Scientist: The target is a Cof-type HAD-IIB family hydrolase from Bacillota: MSEKILFTDMDGTLLTSRKTVSPALAGLISEMIAAGHHLVLSSGRTLPSILSSAKKAGLLYPDTLIIAVNGNLVYDCKNQKALLEKTVPVPICRGIIDLAHAYGLHIQSYDDSRVVCEKEGPELSFYQKSTGLSAVLTDDIMGYIGHSPHKLLAIDLKNKNRLLSLQKDILSLYGDTVTAIFSCDQYLEVFDKTAGKGNALRFVCDHLGIPVSDSVAAGDAENDISMLDSAGVAVAMANAPQEVKVHADFITRADNDHDGLGEAILRYFL

The starting binder is a nanobody: DVQLQASGGGSVQAGGSLRLSCVASQNLSYFPKVGWYRQVPGSQRERVALILDDVTSYAGSVEGRFTISRDNAKNSIYLQMNNLKPEDSAVYYCRASDGDVYWGQGTQVTVSS

Computed backbone of the complex, before any changes:
């Protein structure tokens, strides 16, 4: 009877390994929306990347909201505007870049969907191979970007120790303004402290006038944990690691390649 | 239908200990996931500790100081809280899940400096 919201990660949750949505799962999503419920796509990706993938998968319903850049941006597809935008102040970005240089670490930021960094190297090549993003090389990352970015990323392919030291220094100096978390062992991500998929979930619930208790969040990765912990009901995919599953109220039997998310739609929305 | 009754809160000096208990109205073995959350007035409820089957997870702010346990024979969930700090002051809620979510009514913990 009451309106509910499904917050879902895309890769590894809603999308198959081939980046598609099956006709059966698409049908369940259509039924959920026809029943008056809401779909929110939640991702670490930049907005252009999310929009491209969602369009190809047939997921852009009129009222779809998008949580982009791990909660740094909430986008309203219907009105084509940002509802919430979080950035890292330029002076803090420069301080973080200086710290990364002191450790000899690769550091990058973003201009739209392009990587902005100082040098070619194995870290950039590794990142580009996994993400498909193009890059701009510049001696002055913040001067090139010209505004406060959504996040910075430090990469170390050898081991985690320098990134852990960098994380400690960033939190010691800037922890009242930013957070620094690992999206994997090689990637230390730095963004606004008030950002995150969980905080974005709360923002969307408030925006729609729907209590957090009427939200269902589904995910499969560490960056979904804040969303899972914040939602009224947490769903972890069968393919999620145990560290994510422990946060779930419901673990799907099927993985993302076999419509596992459909189980949550049937149980909580239909 | 499922009721969770939390108790064991109270006032304690910083550095002290408390043990919270939560008794379920149904057989606790039906609930693979149990946990404790806390809420400071004006803030969102936050995770403190969880058990899913035999795996535990703790918030970073309490790791090493708090221990969650369950005793299915007594239908009870416990939170042992050691080396308490003023920032641990909150209402503590137990939670159980079998795919459906059930909350306790909460018990107040107050830590004075």
């Amino acid at each position: 009877m009451s309106e509910k919201i499904l917050f879902t990660d895309m890769d590894g949750t809603l999308l198959t390994s081939r980046k598609t949505v099956s006709p059966a799962l698409a049908g369940l999503i259509s039924e959920m929306i026809a029943a008056g419920h809401h779909l929110v796509l939640s991702s670490g990706r930049t907005l252009p990347s999310i929009l491209s993938s969602a369009k190809k998968a047939g997921l852009l319903y009129p009222d779809t909201l998008i949580i982009a850049v791990n909660g740094n941006l909430v986008y309203d597809c219907k009105n084509q505007k940002a509802l919430l935008e979080k950035t890292v102040p330029v002076p803090i970005c420069r301080g973080i870049i200086d710290l990364a240089h002191a450790y000899g670490l690769h550091i990058q930021s973003y201009d739209d969907s392009r990587v902005v960094c100082e040098k070619e190297g194995p870290e950039l090549s590794f990142y580009q191979k996994s993400t498909g993003l193009s890059a701009v090389l510049t001696d002055d990352i913040m001067g090139y970007i010209g505004h406060s970015p959504h996040k910075l990323l430090a990469i170390d392919l050898k081991n985690k120790n320098r990134l852990l030291s960098l994380q400690k220094d960033i939190l010691s100096l800037y922890g009242d303004t930013v957070t620094a978390i690992f999206s994997c062992d090689q990637y230390l991500e730095v963004f606004d402290k008030t950002a995150g998929k969980g905080n974005a979930l709360r923002f969307v619930c408030d925006h729609l006038g729907i209590p957090v208790s009427d939200s269902v969040a589904a995910g499969d990765a560490e960056n979904d944990i804040s969303m899972l912990d914040s939602a009224g009901v947490a769903v972890a995919m069968a393919n999620a690691p145990q560290e994510v599953k422990v946060h779930a109220d419901f673990i799907t039997r099927a993985d993302n390649d076999h419509d596992g998310l459909g189980e949550a739609i049937l149980r909580y929305f239909l | 239908d499922v009721q969770l009754q939390a108790s064991g809160g109270g006032s304690v000096q910083a550095g002290g200990s408390l043990r919270l208990s939560c008794v379920a109205s149904q057989n606790l073995s039906y609930f693979p996931k149990v946990g404790w959350y806390r809420q400071v007035p004006g803030s969102q409820r936050e995770r403190v500790a969880l058990i899913l089957d035999d795996v535990t997870s703790y918030a970073g702010s309490v790791e090493g100081r708090f221990t969650i346990s369950r005793d299915n024979a007594k239908n009870s969930i416990y939170l042992q809280m050691n080396n308490l700090k003023p920032e641990d002051s909150a209402v503590y809620y137990c939670r159980a899940s079998d795919g459906d979510v059930y909350w306790g009514q909460g018990t107040q913990v107050t830590v004075s400096s």

How does it sit?

Colleague: All structures and outcomes here are computed rather than measured, so they may be mistaken. Numbering is sequential along each chain, without an antibody scheme; residues above 200 are the target's, the others the binder's.

Lys33 in CDR1 and Arg95 in CDR3 form salt bridges with target Asp249, while Ser97 and Gly99 hydrogen-bond to it. Asp100 pairs with target Arg267, and framework Arg47 with Asp229. CDR2 rests against the target helix bearing Gln242, Val246 and His247. This design is our reference until an edit improves on it.

Scientist: Tell me what tyrosine in place of Gly99 does to affinity.

Colleague: It lowers predicted affinity. Glycine's backbone hydrogen-bonds to Tyr268 and the Asp249 backbone, whereas the variant has no reliable placement. An aromatic ring may crowd that close approach.

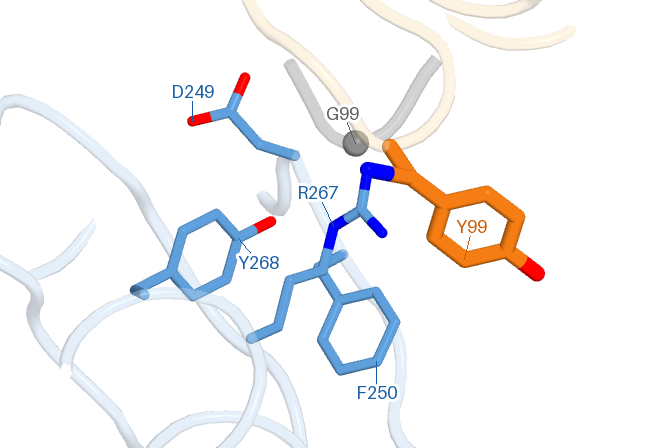
Tyrosine (orange) in place of Gly99 (gray), with target Asp249, Phe250, Arg267 and Tyr268 (blue). Here and below, any dashes link polar atoms that lie close in one sampled model; the text goes by what most predictions agree on, which may be fewer bonds.

Scientist: With methionine in place of Arg95, is binding increased, decreased or unchanged?

Colleague: Decreased, in the prediction. Arginine bonds to the Gly232 backbone as well as pairing with Asp249. Methionine offers neither charge nor hydrogen-bond donors, perhaps why no clear complex emerges.

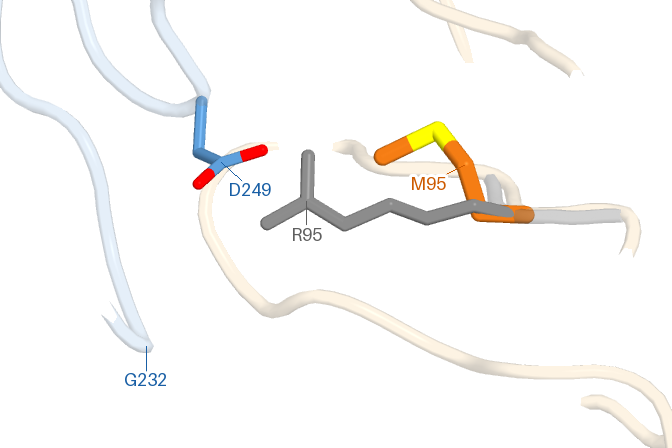
Methionine in place of Arg95, overlaid on the reference pose, with target Gly232 and Asp249.

Scientist: How does aspartate in place of Lys33 affect the bound state?

Colleague: The modelled state is destabilised. Lysine bonds to the backbones of His247 and Ala248 and complements Asp249's charge. Aspartate probably repels Asp249, and the binder's position becomes uncertain.

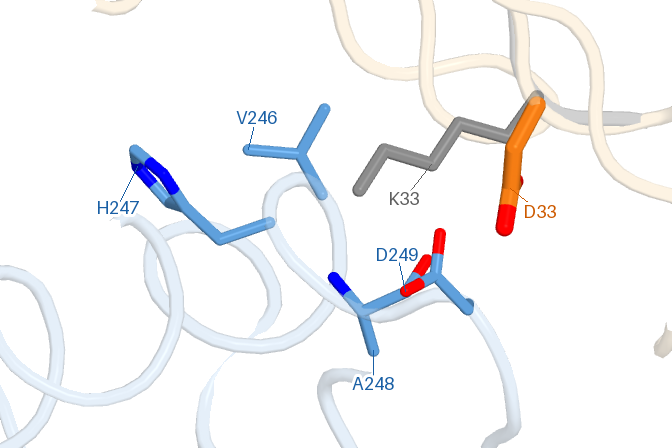
Aspartate in place of Lys33, overlaid on the reference pose, with target His247, Ala248 and Asp249.

Scientist: Would glycine in place of Ser97, with asparagine in place of Asp98, bind weaker or stronger?

Colleague: Weaker is the expectation, with no dependable pose. Glycine lacks serine's hydroxyl for bonding to Asp249, while Asp98 only grazes Asp249 and Arg267. This round cannot separate their effects.

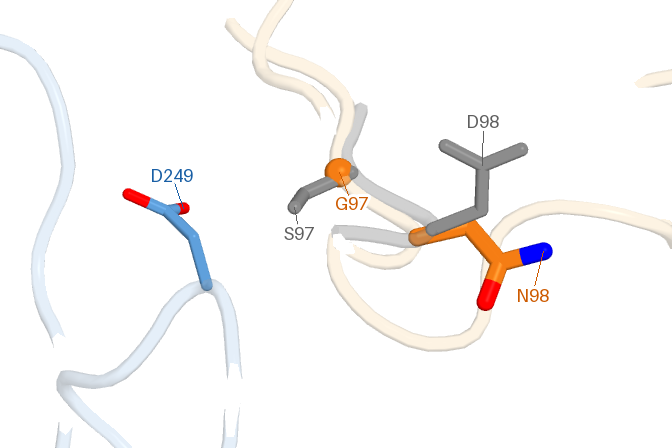
Glycine and asparagine in place of Ser97 and Asp98, with target Asp249.

Scientist: What do aspartate in place of Leu52 and proline in place of Gly99 do to affinity?

Colleague: They are predicted to lower it, leaving the docking unresolved. Aspartate puts charge where CDR2's leucine meets nonpolar Val246; proline constrains the loop and removes its backbone NH at that position. Either could hurt.

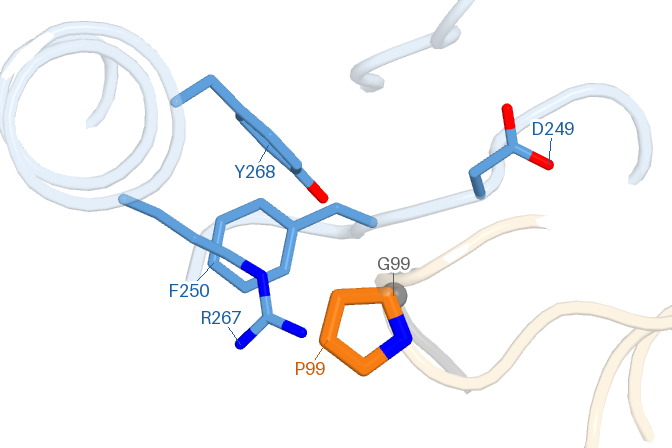
Proline in place of Gly99, overlaid on the reference pose, with target Asp249 and Tyr268.

Scientist: Classify the effect of leucine in place of Phe31 with phenylalanine in place of Leu52.

Colleague: Predicted binding is increased, and both edits enter the reference. Phe52 keeps leucine's Val246 contact and also reaches Ile251, plausibly covering more nonpolar surface. Position 31 in CDR1 has no persistent contact either way, but may contribute indirectly.

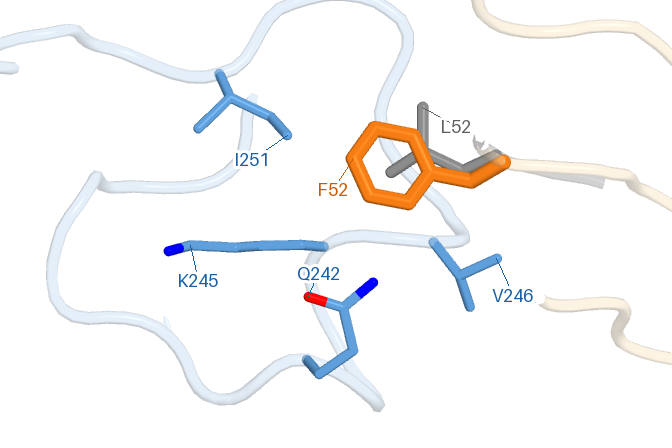
Phenylalanine in place of Leu52, with target Val246 and Ile251.

Scientist: How would you characterise the impact of tyrosine in place of Val55?

Colleague: The computed complex is destabilised and poorly defined. This CDR2 valine leans on Val246 in the reference, where tyrosine may be too bulky.

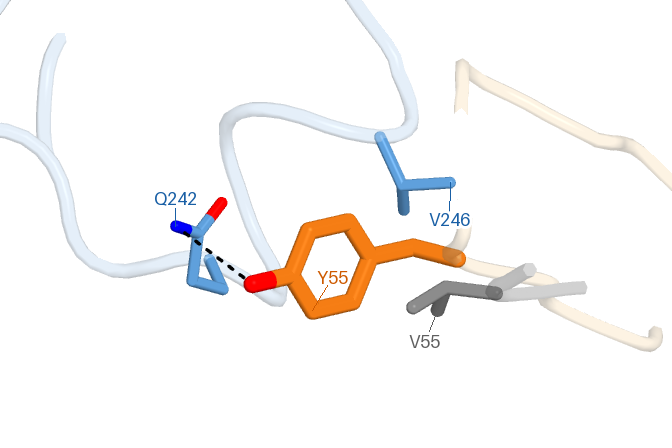
Tyrosine in place of Val55, with target Gln242 and Val246.

Scientist: Would tryptophan in place of Asp98 bind weaker than the reference, or stronger?

Colleague: Much weaker, by prediction, with no convincing placement. Asp98 now bonds to Arg267 through its backbone. Tryptophan could in principle do likewise, so that contact alone doesn't explain the loss.

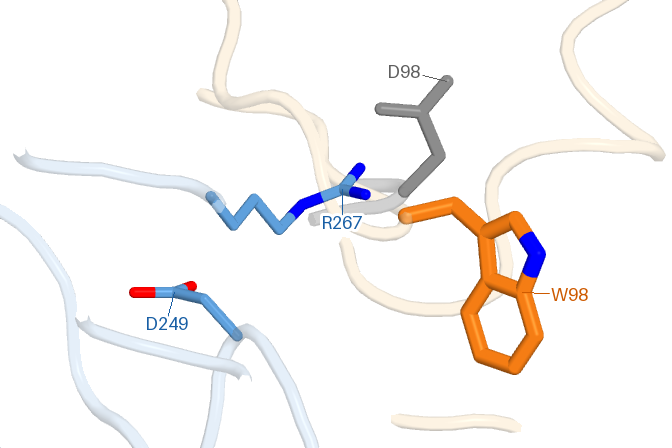
Tryptophan in place of Asp98, with target Asp249 and Arg267.

Scientist: Tell me what asparagine in place of both Ser57 and Asp100 does to affinity.

Colleague: It sharply lowers computed affinity, and the pose is uncertain. Ser57 in CDR2 merely brushes Val246 and His247, while neutralising Asp100 forfeits the Arg267 salt bridge. That is a plausible cost, though neither edit is isolated.

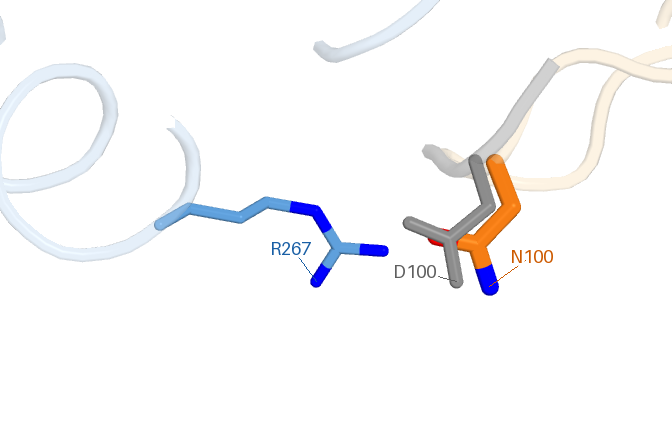
Asparagine in place of Asp100, with target Arg267.

Scientist: On the current reference, how would you classify methionine in place of Arg95?

Colleague: Predicted binding is greatly decreased, again without a settled pose. Arginine still links Gly232 and Asp249, and the edits at 31 and 52 apparently cannot compensate for losing it.

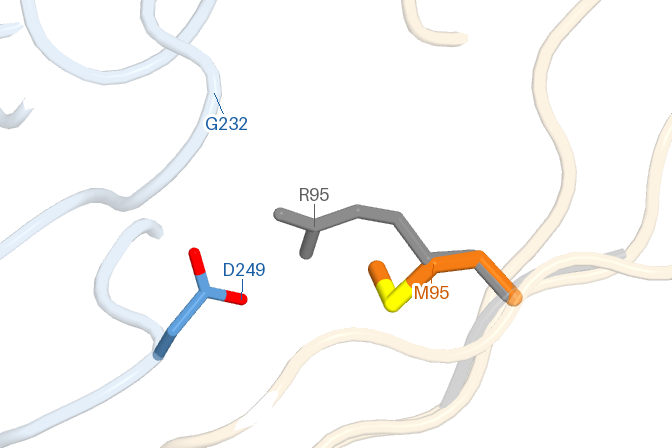
Methionine in place of Arg95, overlaid on the reference pose, with target Gly232 and Asp249.

Scientist: What happens to the bound state with histidine in place of Phe52 and tyrosine in place of Arg95?

Colleague: It is strongly destabilised in the model, with no trustworthy arrangement. Histidine brings a smaller, more polar ring to Val246 and Ile251, and tyrosine cannot replace the Asp249 salt bridge. Both may contribute.

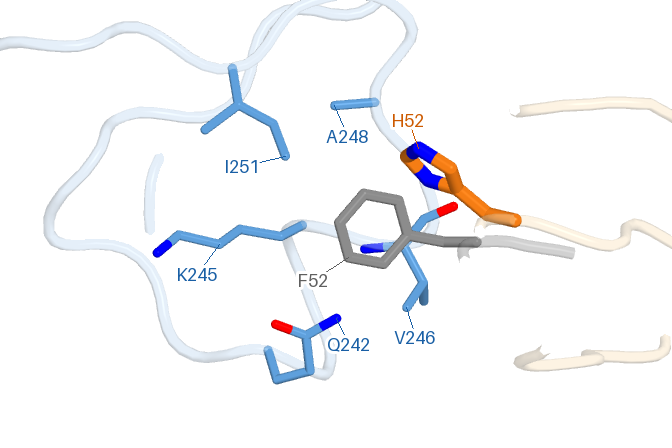
Histidine in place of Phe52, with target Val246 and Ile251.

Scientist: Weaker or stronger with threonine in place of Ser57 and leucine in place of Gly99?

Colleague: Far weaker, as modelled, and the docking is unclear. Threonine enlarges a residue only skimming the helix, while leucine may disturb the backbone bonds to Asp249 and Tyr268. Their shares are unknown.

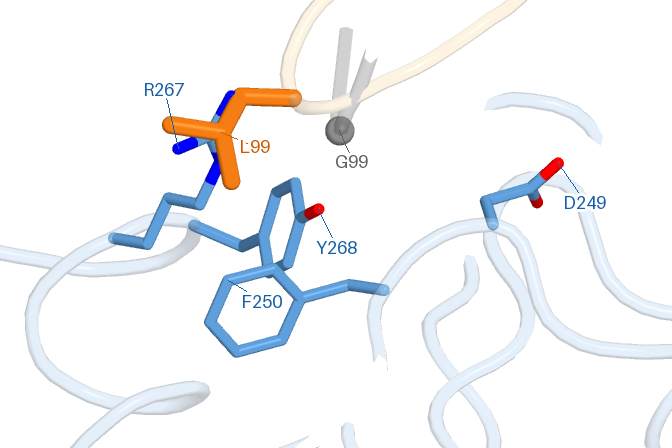
Leucine in place of Gly99, overlaid on the reference pose, with target Asp249 and Tyr268.

Scientist: What do alanine in place of Val55 and aspartate in place of Gly99 do to affinity?

Colleague: They lower expected affinity greatly, with no credible pose. Alanine offers Val246 less surface, and aspartate may resist a backbone shape that glycine adopts easily.

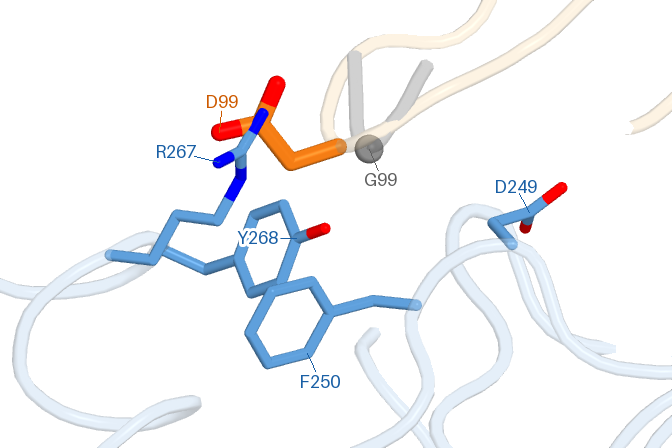
Aspartate in place of Gly99, overlaid on the reference pose, with target Asp249, Arg267 and Tyr268.

Scientist: Classify isoleucine in place of Tyr30 with asparagine in place of Leu50.

Colleague: Predicted binding is greatly increased, so both join the reference. Leu50 in CDR2 only brushes Val246 and His247, whereas asparagine hydrogen-bonds to the Val246 backbone, suggesting a small polar group suits this spot. Lys33 gains packing against Asp249 and Phe52 against Ala248, while Val101 loses its Asp249 contact. Position 30 in CDR1 makes no lasting contact before or after, but the gain belongs to the pair.

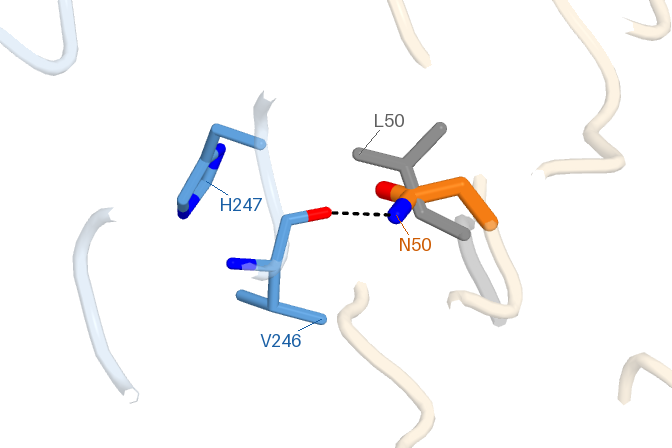
Asparagine in place of Leu50, with target Val246 and His247.

Scientist: How does arginine in place of Phe52 affect the bound state?

Colleague: The modelled state is strongly stabilised, and this becomes the reference. Arginine still lies against Val246 and Ile251, but exchanges packing on Ala248 for a hydrogen bond to its backbone. Val101 also regains Asp249. Arginine's hydrocarbon stem probably stands in for the ring while its tip donates the bond.

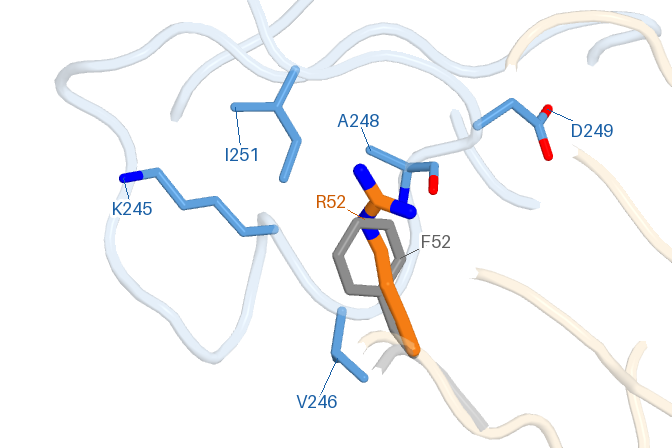
Arginine in place of Phe52, with target Val246, Ala248 and Ile251.

Scientist: Would phenylalanine in place of Asn50, with tyrosine in place of Arg52, bind weaker or stronger?

Colleague: Much weaker, the prediction says. Both rings touch Val246, and Phe50 meets His247, but the backbone bonds from these positions and the Ile251 contact disappear. Lys33 and Arg47 also lose packing. Framework Gln44 picks up Asp206 and Val212, apparently too little to compensate.

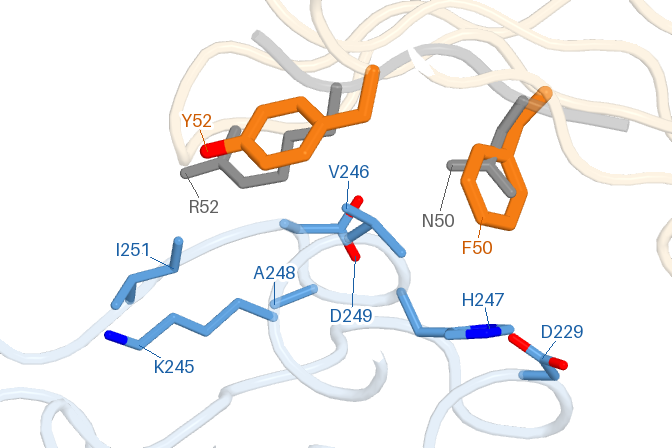
Phenylalanine and tyrosine in place of Asn50 and Arg52, with target Val246, His247, Ala248 and Ile251.

Scientist: Tell me what aspartate in place of Gly99 and arginine in place of Asp100 do to affinity.

Colleague: They lower predicted affinity sharply. Asp99 takes over the Arg267 salt bridge, touches Phe250 and keeps the Tyr268 bond, but loses the backbone pairing with Asp249. Arg100 finds no stable partner, and Arg47 loses contact with His247. Moving the salt bridge seems a poor exchange for the original arrangement.

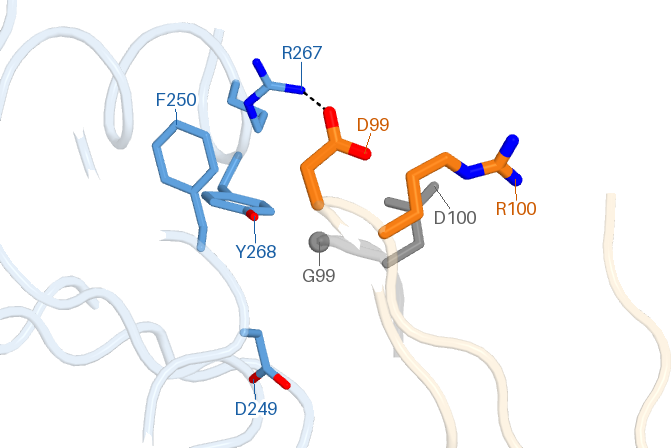
Aspartate and arginine in place of Gly99 and Asp100, with target Asp249, Phe250, Arg267 and Tyr268.

Scientist: Which design comes out best?

Colleague: The one carrying Ile30, Leu31, Asn50 and Arg52, with a confidently modelled interface and predicted binding far better than the start: DVQLQASGGGSVQAGGSLRLSCVASQNLSILPKVGWYRQVPGSQRERVANIRDDVTSYAGSVEGRFTISRDNAKNSIYLQMNNLKPEDSAVYYCRASDGDVYWGQGTQVTVSS

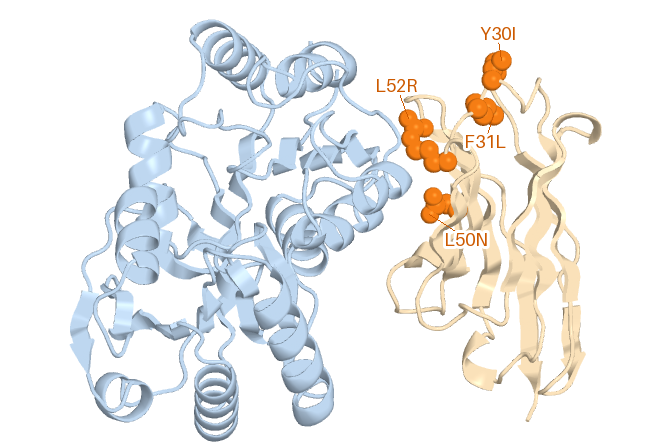
The final complex, with the target pale blue, the binder pale orange and the changed side chains as orange spheres.

Scientist: What does this target want from a binder?

Colleague: The predictions favor positive Lys33 and Arg95 around target Asp249, a small hydroxyl at 97, glycine at 99, and aspartates at 98 and 100 beside target Arg267. Arg47 pairs with target Asp229, though no round tests it.

In CDR2 they favor compact Val55 and side chains that hydrogen-bond to the target's backbone: asparagine at 50, and arginine at 52, which also covers target Val246 and Ile251. Support for Ile30, Leu31, Asn50, Ser97 and Asp100 comes only from paired edits.

They disfavor reversing the charge at 33, removing it at 95, putting large aromatics at 55 or 98, or placing rings at 50 and 52 together. Every variant replacing Gly99 is also predicted to bind more weakly.